Scientist: The target is a TetR family transcriptional regulator from Eubacteriales.

Target sequence: MGTSKDLLIKETFLKLLEERPLSQITVKDIVAESGVNRNTFYYHYADLPTLIESIIIEQTETIISAHHTFESIESAILTALEFTLRHKRAVMHLYNSSNRDIFNQYFMQISEHVITEYFETLCRDISISDQDKALLIHYHTCLAFGQAIDWIRKGMTTDIIKQFERLCELYKGIPEEIIRRAASGNQ

Starting binder sequence: MSTLLDRVQAKLRRIYPRPVEPDDGVSPDDMTLEESLELFSKLPPSARREARELVREIAEASDDDDDEEKDEAYRLVRGFARAVAAER

The predicted pose of the binder on its target:
Amino acid sequence: MGTSKDLLIKETFLKLLEERPLSQITVKDIVAESGVNRNTFYYHYADLPTLIESIIIEQTETIISAHHTFESIESAILTALEFTLRHKRAVMHLYNSSNRDIFNQYFMQISEHVITEYFETLCRDISISDQDKALLIHYHTCLAFGQAIDWIRKGMTTDIIKQFERLCELYKGIPEEIIRRAASGNQ
Amino acid sequence: MSTLLDRVQAKLRRIYPRPVEPDDGVSPDDMTLEESLELFSKLPPSARREARELVREIAEASDDDDDEEKDEAYRLVRGFARAVAAER
């Protein structure tokens, strides 16, 4: 077989979500479009939040792997914004679903994954305390999340890429200095 | 000899102190993804884990083509999830 049934379900879910809101997609629709049987779907479906989370993490990791290194926190965020924009219709259908808290939860998890990968790369050759690393990851996760959610709330219509690129110019050198201070201050 | 439904009910009685009735809503096939997301995403983590394990057990039962019993078992897990959600 060319693909796992889990992959077929994920691909079908994303395809249908690009086409229409969650309120217009049934289990019958997924089964019919994917070709997996109902029991295979329910094996994965009962935990739809986890399925959505796994899709988002896999897509984010694919983008990160394709670039191999992030030279800056800005590159990690730009990659995530480009992924989000590529899937604009699916993102808006999920955001406009009946439960915004669930959407916010997922986007916080995406933000945290991207920021964590960035800081693991940034700290590869510099030792800082686990406490400081967690603090920096959390702080930057909240910043990335807040900007992404505001942009999505507004319909993803502003030129977030251009705005973010300018922010990167203004913040040149700052992440490296923060890591340097964390490494010095713990001695 | 226990049926699938009997096994699911027995497991639910061990983890939830109240009687659980099968959910009378739409069939398992006709449930929208929005309804599923809303129902399962608001459960406490432990209840979500238990619901997931039960659904997987139902999906893996040797009677894959016994749709009527599996439908009722899925409805029972839905009933559990709604009962837990209603207590919040």
């Amino acid at each position: 077989m060319g693909t796992s049934k889990d992959l077929l379900i994920k691909e079908t879910f994303l395809k249908l979500l690009e086409e229409r809101p969650l309120s217009q997609i049934t289990v019958k629709d997924i089964v019919a479009e994917s070709g997996v049987n109902r029991n295979t779907f329910y094996y994965h479906y009962a935990d739809l939040p986890t399925l959505i989370e796994s899709i988002i993490i896999e897509q984010t990791e694919t983008i990160i792997s394709a670039h191999h290194t992030f030279e800056s926190i800005e590159s990690a965020i730009l990659t995530a914004l480009e992924f989000t924009l590529r899937h604009k219709r699916a993102v808006m259908h999920l955001y406009n679903s009946s439960n915004r808290d669930i959407f916010n939860q997922y986007f916080m998890q995406i933000s945290e994954h991207v920021i964590t990968e960035y800081f693991e790369t940034l700290c590869r050759d510099i030792s800082i305390s686990d406490q400081d690393k967690a603090l920096l990851i959390h702080y930057h996760t909240c910043l990335a999340f807040g900007q992404a959610i505001d942009w999505i709330r507004k319909g993803m219509t502003t030129d977030i890429i251009k705005q973010f690129e300018r922010l990167c110019e203004l913040y040149k050198g700052i992440p490296e200095e923060i890591i340097r201070r964390a490494a010095s201050g713990n001695q | 000899m226990s049926t699938l439904l009997d096994r699911v009910q027995a497991k639910l009685r061990r983890i939830y102190p109240r009687p659980v009735e099968p959910d009378d809503g739409v069939s398992p096939d006709d449930m929208t993804l929005e309804e599923s997301l809303e129902l399962f995403s608001k459960l406490p983590p432990s209840a979500r884990r238990e619901a997931r394990e039960l659904v997987r057990e139902i999906a893996e039962a040797s009677d894959d083509d016994d749709d009527e019993e599996k439908d009722e078992a899925y409805r029972l897990v839905r009933g559990f999830a709604r009962a837990v959600a209603a207590e919040r």

Colleague: Every structure and effect we discuss comes from computational prediction rather than measurement.

Scientist: What does A59K do to the starting binder?

Colleague: It underperforms in silico by a wide margin. A59, in the binder's third helix, rests against the target's N39 and Y43. With lysine there, the complex cannot be modelled reliably, so there are no new contacts to interpret. A long, charged side chain may simply not fit where a methyl group does. The starting design remains the template for the next substitution.

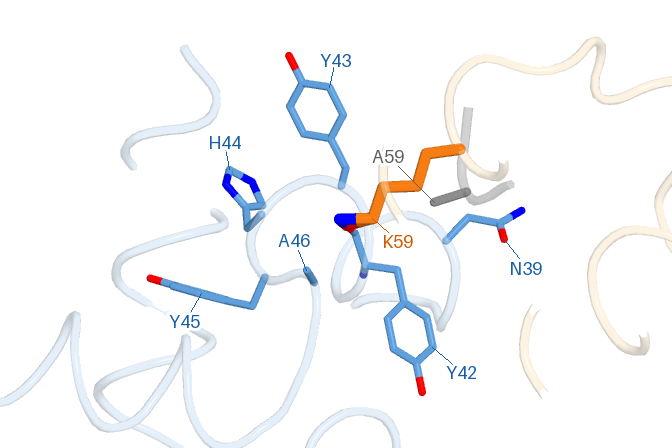
Close-up of A59K, with the old side chain in gray, the new one in orange and target residues, including N39, Y42 and Y43, in blue. Throughout, dashed lines are the polar contacts of just the one model drawn; a bond that most other predictions lack is treated as absent in the text.

Scientist: How about L33A, in the second helix?

Colleague: The modelled interaction gets stronger, and L33A becomes the template. Leucine lies against the target's F13, L22, I25, I30 and Y45, with a backbone hydrogen bond to I25. Alanine touches only the target's L22 and L48, but its backbone bonds to both L22 and I25. Binder D29 also gains a backbone bond to target V27, although some contacts elsewhere are lost. My inference is that a smaller side chain lets the two backbones settle together, which outweighs the lost hydrophobic contact.

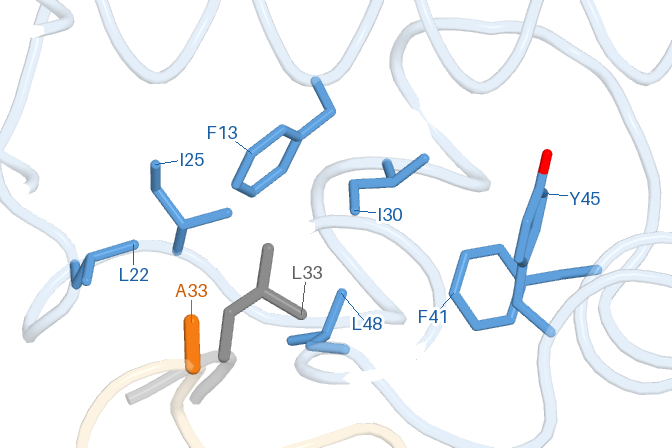
Close-up of L33A with target residues including F13, L22, I25 and L48.

Scientist: And V55T, in the third helix?

Colleague: In silico it performs about the same, so the template keeps valine. Both side chains sit against the target's Y42 and A46. Threonine has nearly the same branched shape, with a hydroxyl replacing a methyl, which probably explains why it can fill in.

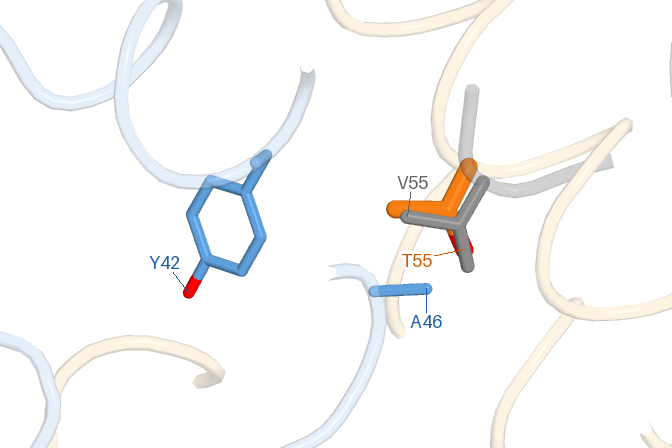
Close-up of V55T with target residues Y42 and A46.

Scientist: What happens with D29R, in the loop before the second helix?

Colleague: That design is expected to be a weaker binder, and aspartate stays. Binder D29 forms a salt bridge with target R38, a hydrogen bond to Y42 and backbone bonds to V27 and K28. Arginine retains the K28 backbone bond, loses the others and puts a positive charge beside R38. Trading attraction for repulsion is the likely cost.

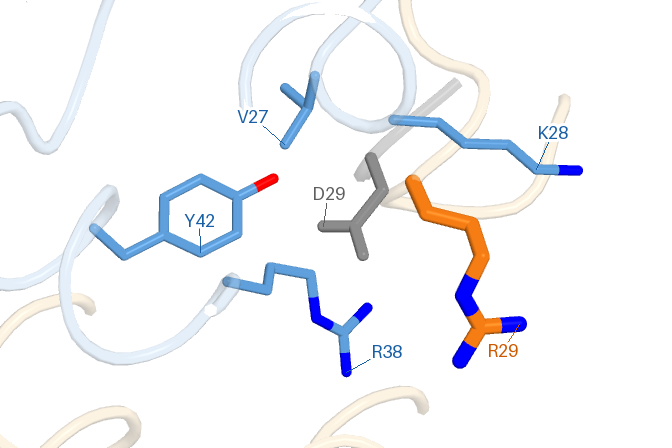
Close-up of D29R with target residues V27, K28, R38 and Y42.

Scientist: Where does Y74K, in the fourth helix, leave us?

Colleague: Roughly level in predicted binding, with the template unchanged. The binder's tyrosine leans on target R38 and Y42. Lysine still reaches Y42, presumably with its hydrocarbon stem, while bringing a like charge close to R38. That charge is tolerated here, so nearness to R38 alone does not seem to decide an outcome.

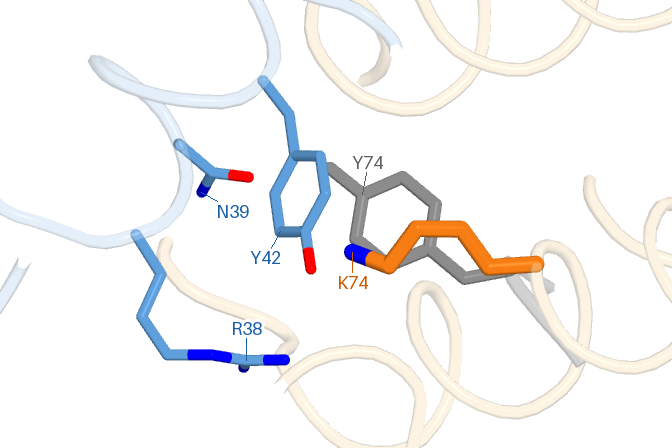
Close-up of Y74K with target residues R38, N39 and Y42.

Scientist: Back in the second helix, what about L37P?

Colleague: The modelled interaction weakens, so proline is not kept. Leucine contacts the target's P49 and N99, whereas proline only grazes P49. Binder A33 also loses its backbone bonds to target L22 and I25. Proline lacks the amide hydrogen that helical bonding uses, so it may distort this turn as well as removing side-chain contact.

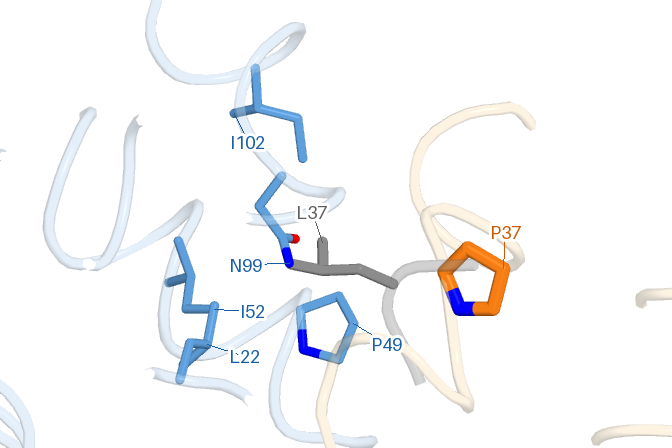
Close-up of L37P with target residues including P49, N99 and I102.

Scientist: And its neighbour, with E38Q?

Colleague: Predicted binding hardly moves, and the template stays. The binder's glutamate hydrogen-bonds to target S98. Glutamine does the same and also touches N99. An amide can partner a serine hydroxyl much as a carboxylate can, so the negative charge appears dispensable.

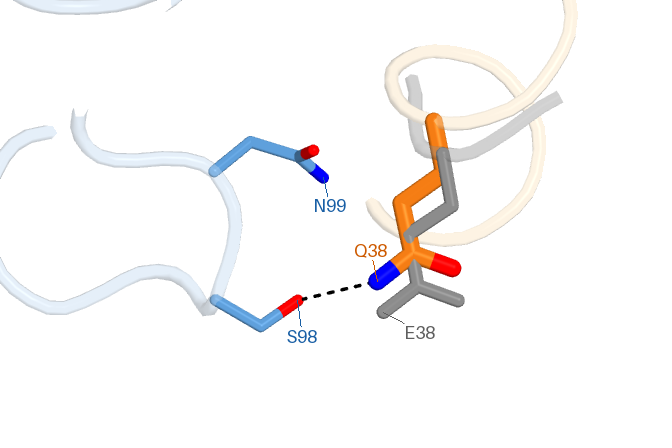
Close-up of E38Q with target residues S98 and N99.

Scientist: What comes of S36Q, in the same helix?

Colleague: It outperforms the template in silico and replaces it, so we now carry L33A and S36Q. Serine contacts only the target's P49. Glutamine keeps that contact, lies against L48 too and hydrogen-bonds to the L48 backbone. Its extra length plausibly lets it cover nonpolar surface while its amide reaches a polar partner.

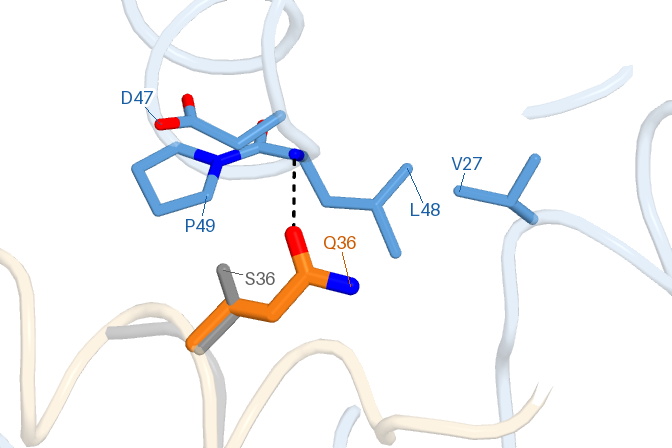
Close-up of S36Q with target residues V27, D47, L48 and P49.

Scientist: How does R78F fare, in the fourth helix?

Colleague: It is expected to bind about as well as the template, which keeps arginine. R78 has no consistent contact with the target, and phenylalanine merely brushes the target's A46 and D47. The position seems too peripheral for an aromatic ring to bury much surface.

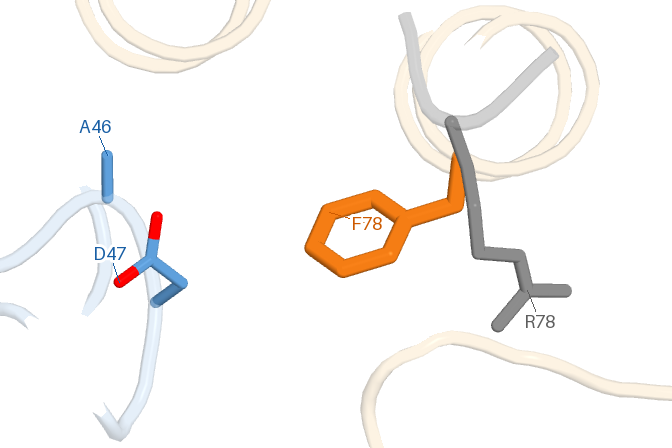
Close-up of R78F with target residues A46 and D47.

Scientist: What about E38T?

Colleague: The modelled interaction is essentially unchanged, and the substitution is set aside. In the current template, binder E38 only skims target N99. Threonine hydrogen-bonds to N99, but binder S41 loses its own bond to that residue, so the two may cancel. Together with the glutamine result, this suggests position 38 accepts varied polar side chains.

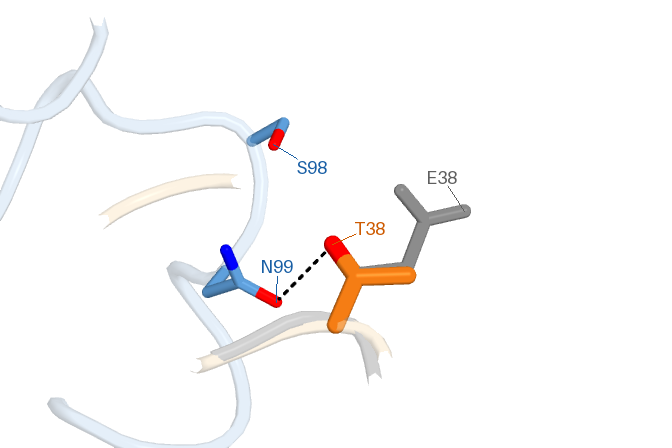
Close-up of E38T with target residues S98 and N99.

Scientist: Does K70Q, in the fourth helix, make a difference?

Colleague: None to speak of in silico, so lysine stays. Both residues hydrogen-bond to the target's N39. Asparagine is neutral, and a long polar side chain can apparently serve it with or without a charge.

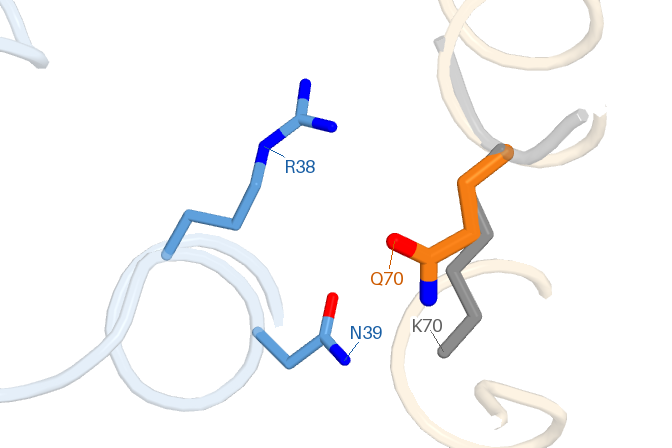
Close-up of K70Q with target residues R38 and N39.

Scientist: And E60A, in the third helix?

Colleague: Expected binding is much the same, and the template is retained. Glutamate sits against the target's Y43, and so does alanine. The contact probably comes from the part of the residue nearest the backbone, with the carboxylate adding little.

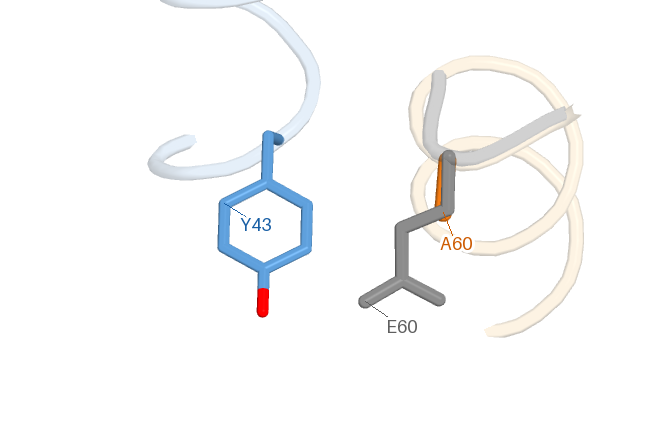
Close-up of E60A with target residue Y43.

Scientist: What does T32M do, just before the second helix?

Colleague: The modelled interaction becomes far weaker, so threonine remains. Binder T32 touches target S23, while methionine spreads across S23, Q24 and T26. Further along, binder F40 loses contact with target I102, and binder S41 and R52 lose hydrogen bonds to N99 and T50. The longer side chain may shift how the binder sits. Threonine also often caps the start of a helix, which methionine does poorly, but the contacts do not establish either cause.

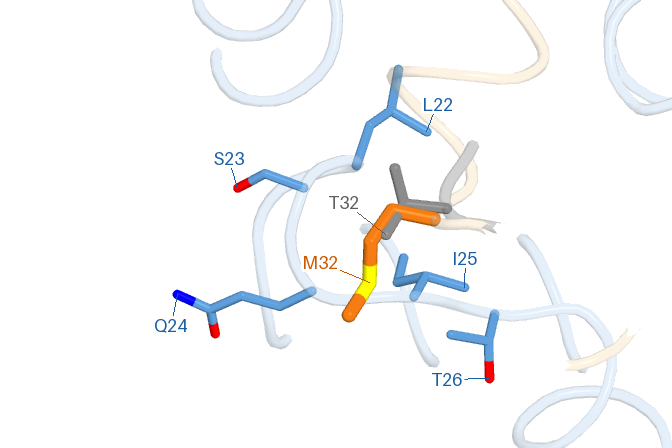
Close-up of T32M with target residues including S23, Q24 and T26.

Scientist: What if position 36 changes again, with Q36D?

Colleague: It underperforms in silico, and we keep glutamine. Aspartate preserves both the hydrogen bond to the target's L48 backbone and the contact with that residue, but it no longer reaches P49. Binder E34 also loses a hydrogen bond to target S98. Serine and aspartate each touch only one of L48 and P49, so glutamine's advantage may lie in spanning both. A negative charge near target D47 could also be unhelpful.

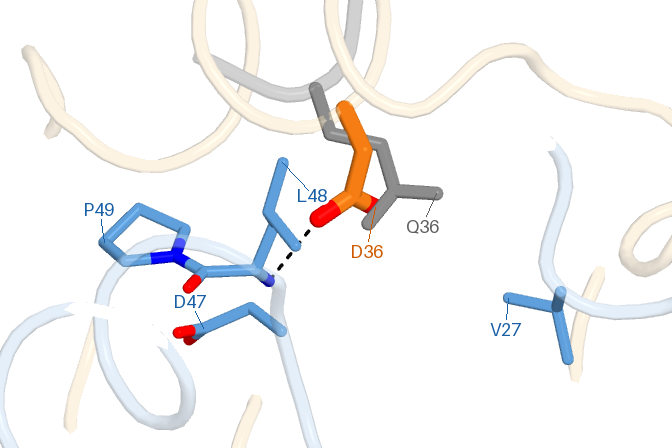
Close-up of Q36D with target residues V27, D47, L48 and P49.

Scientist: How does R56F turn out, in the third helix?

Colleague: It ties with the template in silico and is not adopted. Arginine and phenylalanine both rest on the target's Y43. Each offers a flat group that can lie against an aromatic ring, which may be why such different chemistries are interchangeable here.

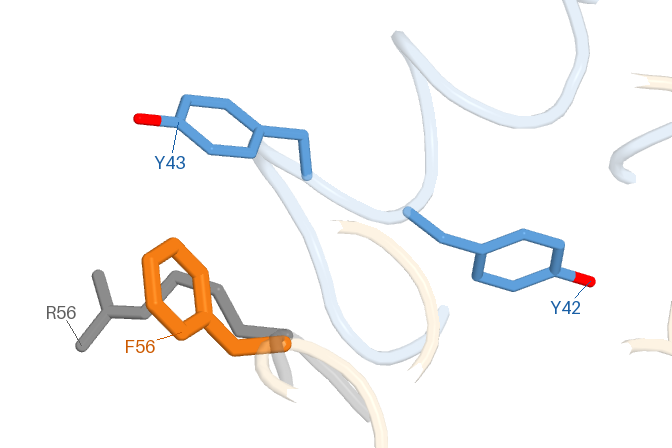
Close-up of R56F with target residues Y42 and Y43.

Scientist: And P28Q, in the loop ahead of the second helix?

Colleague: There is no appreciable change in predicted binding, so proline stays. Binder P28 makes only glancing contact with target Y42. Glutamine contacts it more fully, and the backbone of binder D29 gains a hydrogen bond to it. The contacts do not explain why those gains bring no benefit.

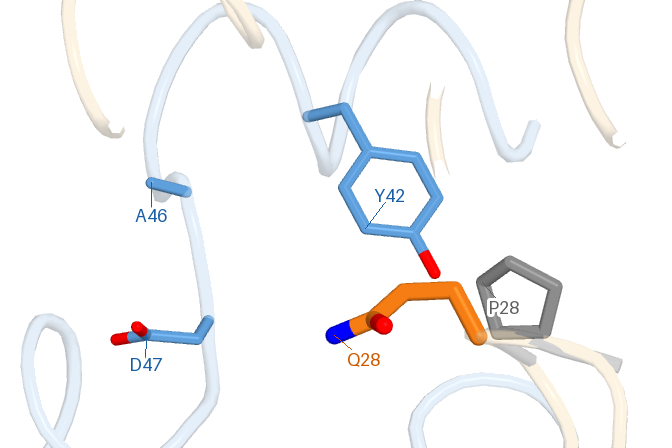
Close-up of P28Q with target residues Y42, A46 and D47.

Scientist: What is the effect of A33I?

Colleague: This design is expected to be a much weaker binder, so alanine is kept. Isoleucine touches the target's F13, L22, I25, T26, I30 and L48, yet loses alanine's backbone bond to L22. Binder D29 also loses its bonds to target V27 and Y42, and binder Q36 its bond to the L48 backbone. Both leucine and isoleucine touch more of the target than alanine and fare worse, which suggests that bulk here disrupts the surrounding hydrogen bonds.

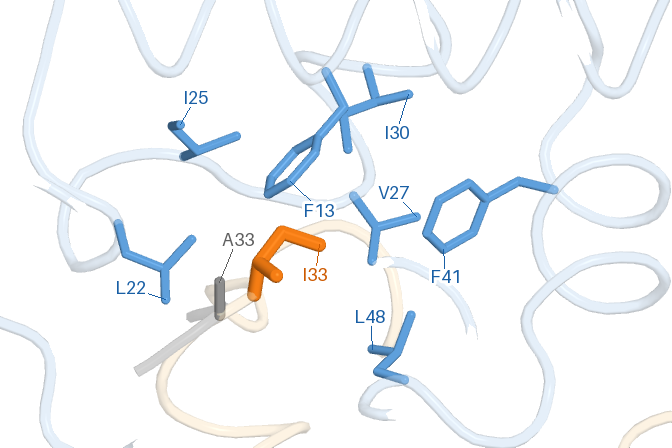
Close-up of A33I with target residues including F13, L22, I25 and L48.

Scientist: What happens with Y74S?

Colleague: The modelled interaction weakens sharply, and the template keeps tyrosine. Serine makes no lasting contact with the target, giving up tyrosine's packing against R38 and Y42. The salt bridge from binder D71 to target R38 disappears too. Since lysine is tolerated, the position seems to need enough length to reach Y42, though not necessarily a ring.

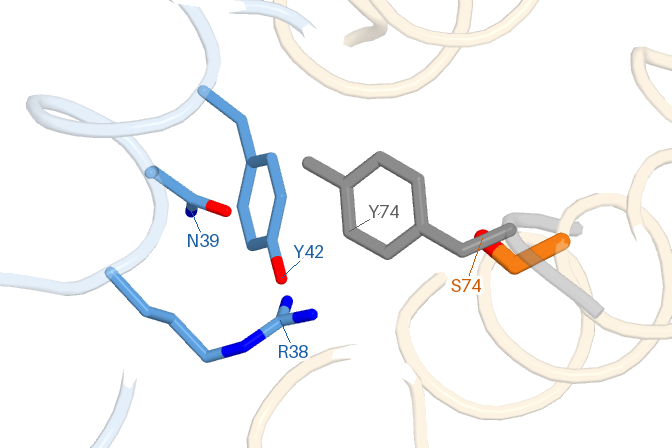
Close-up of Y74S with target residues R38, N39 and Y42.

Scientist: Which design is best overall?

Colleague: The one carrying L33A and S36Q. It far outperforms the starting design in silico, and its interface is predicted with confidence.

Its sequence is: MSTLLDRVQAKLRRIYPRPVEPDDGVSPDDMTAEEQLELFSKLPPSARREARELVREIAEASDDDDDEEKDEAYRLVRGFARAVAAER

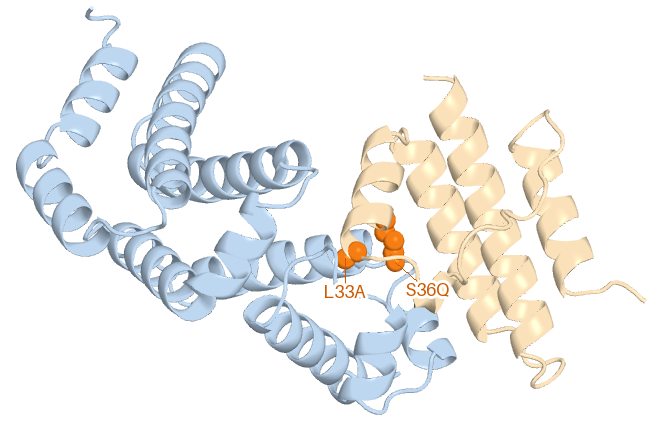
The whole final complex, with the target in pale blue, the binder in pale orange and the side chains that differ from the start as orange spheres.

Scientist: So what does this target want from a binder?

Colleague: The predictions favor a close backbone fit along the target's L22 to K28, made by binder D29, A33 and E34. That goes with alanine at binder position 33, threonine at 32 and aspartate at 29, which pairs with target R38. Around the target's L48 and P49, they favor the reach and neutral amide of binder Q36, with L37 and F40 supplying hydrophobic contact to P49 and I102.

Against the target's Y42 and Y43, they favor a small residue at binder position 59, valine or the similarly shaped threonine at 55, and a long side chain at 74. Binder positions 28, 38, 56, 60, 70 and 78 tolerate the substitutions tried, without predicted gain.

The changes to avoid, according to the predictions, are added bulk at binder positions 32 and 33, lysine at 59, charge reversal at 29, proline at 37, and short side chains at 36 and 74. Touching more of this target does not by itself strengthen the modelled interaction, and side chains that leave the nearby hydrogen bonds intact tend to be favored.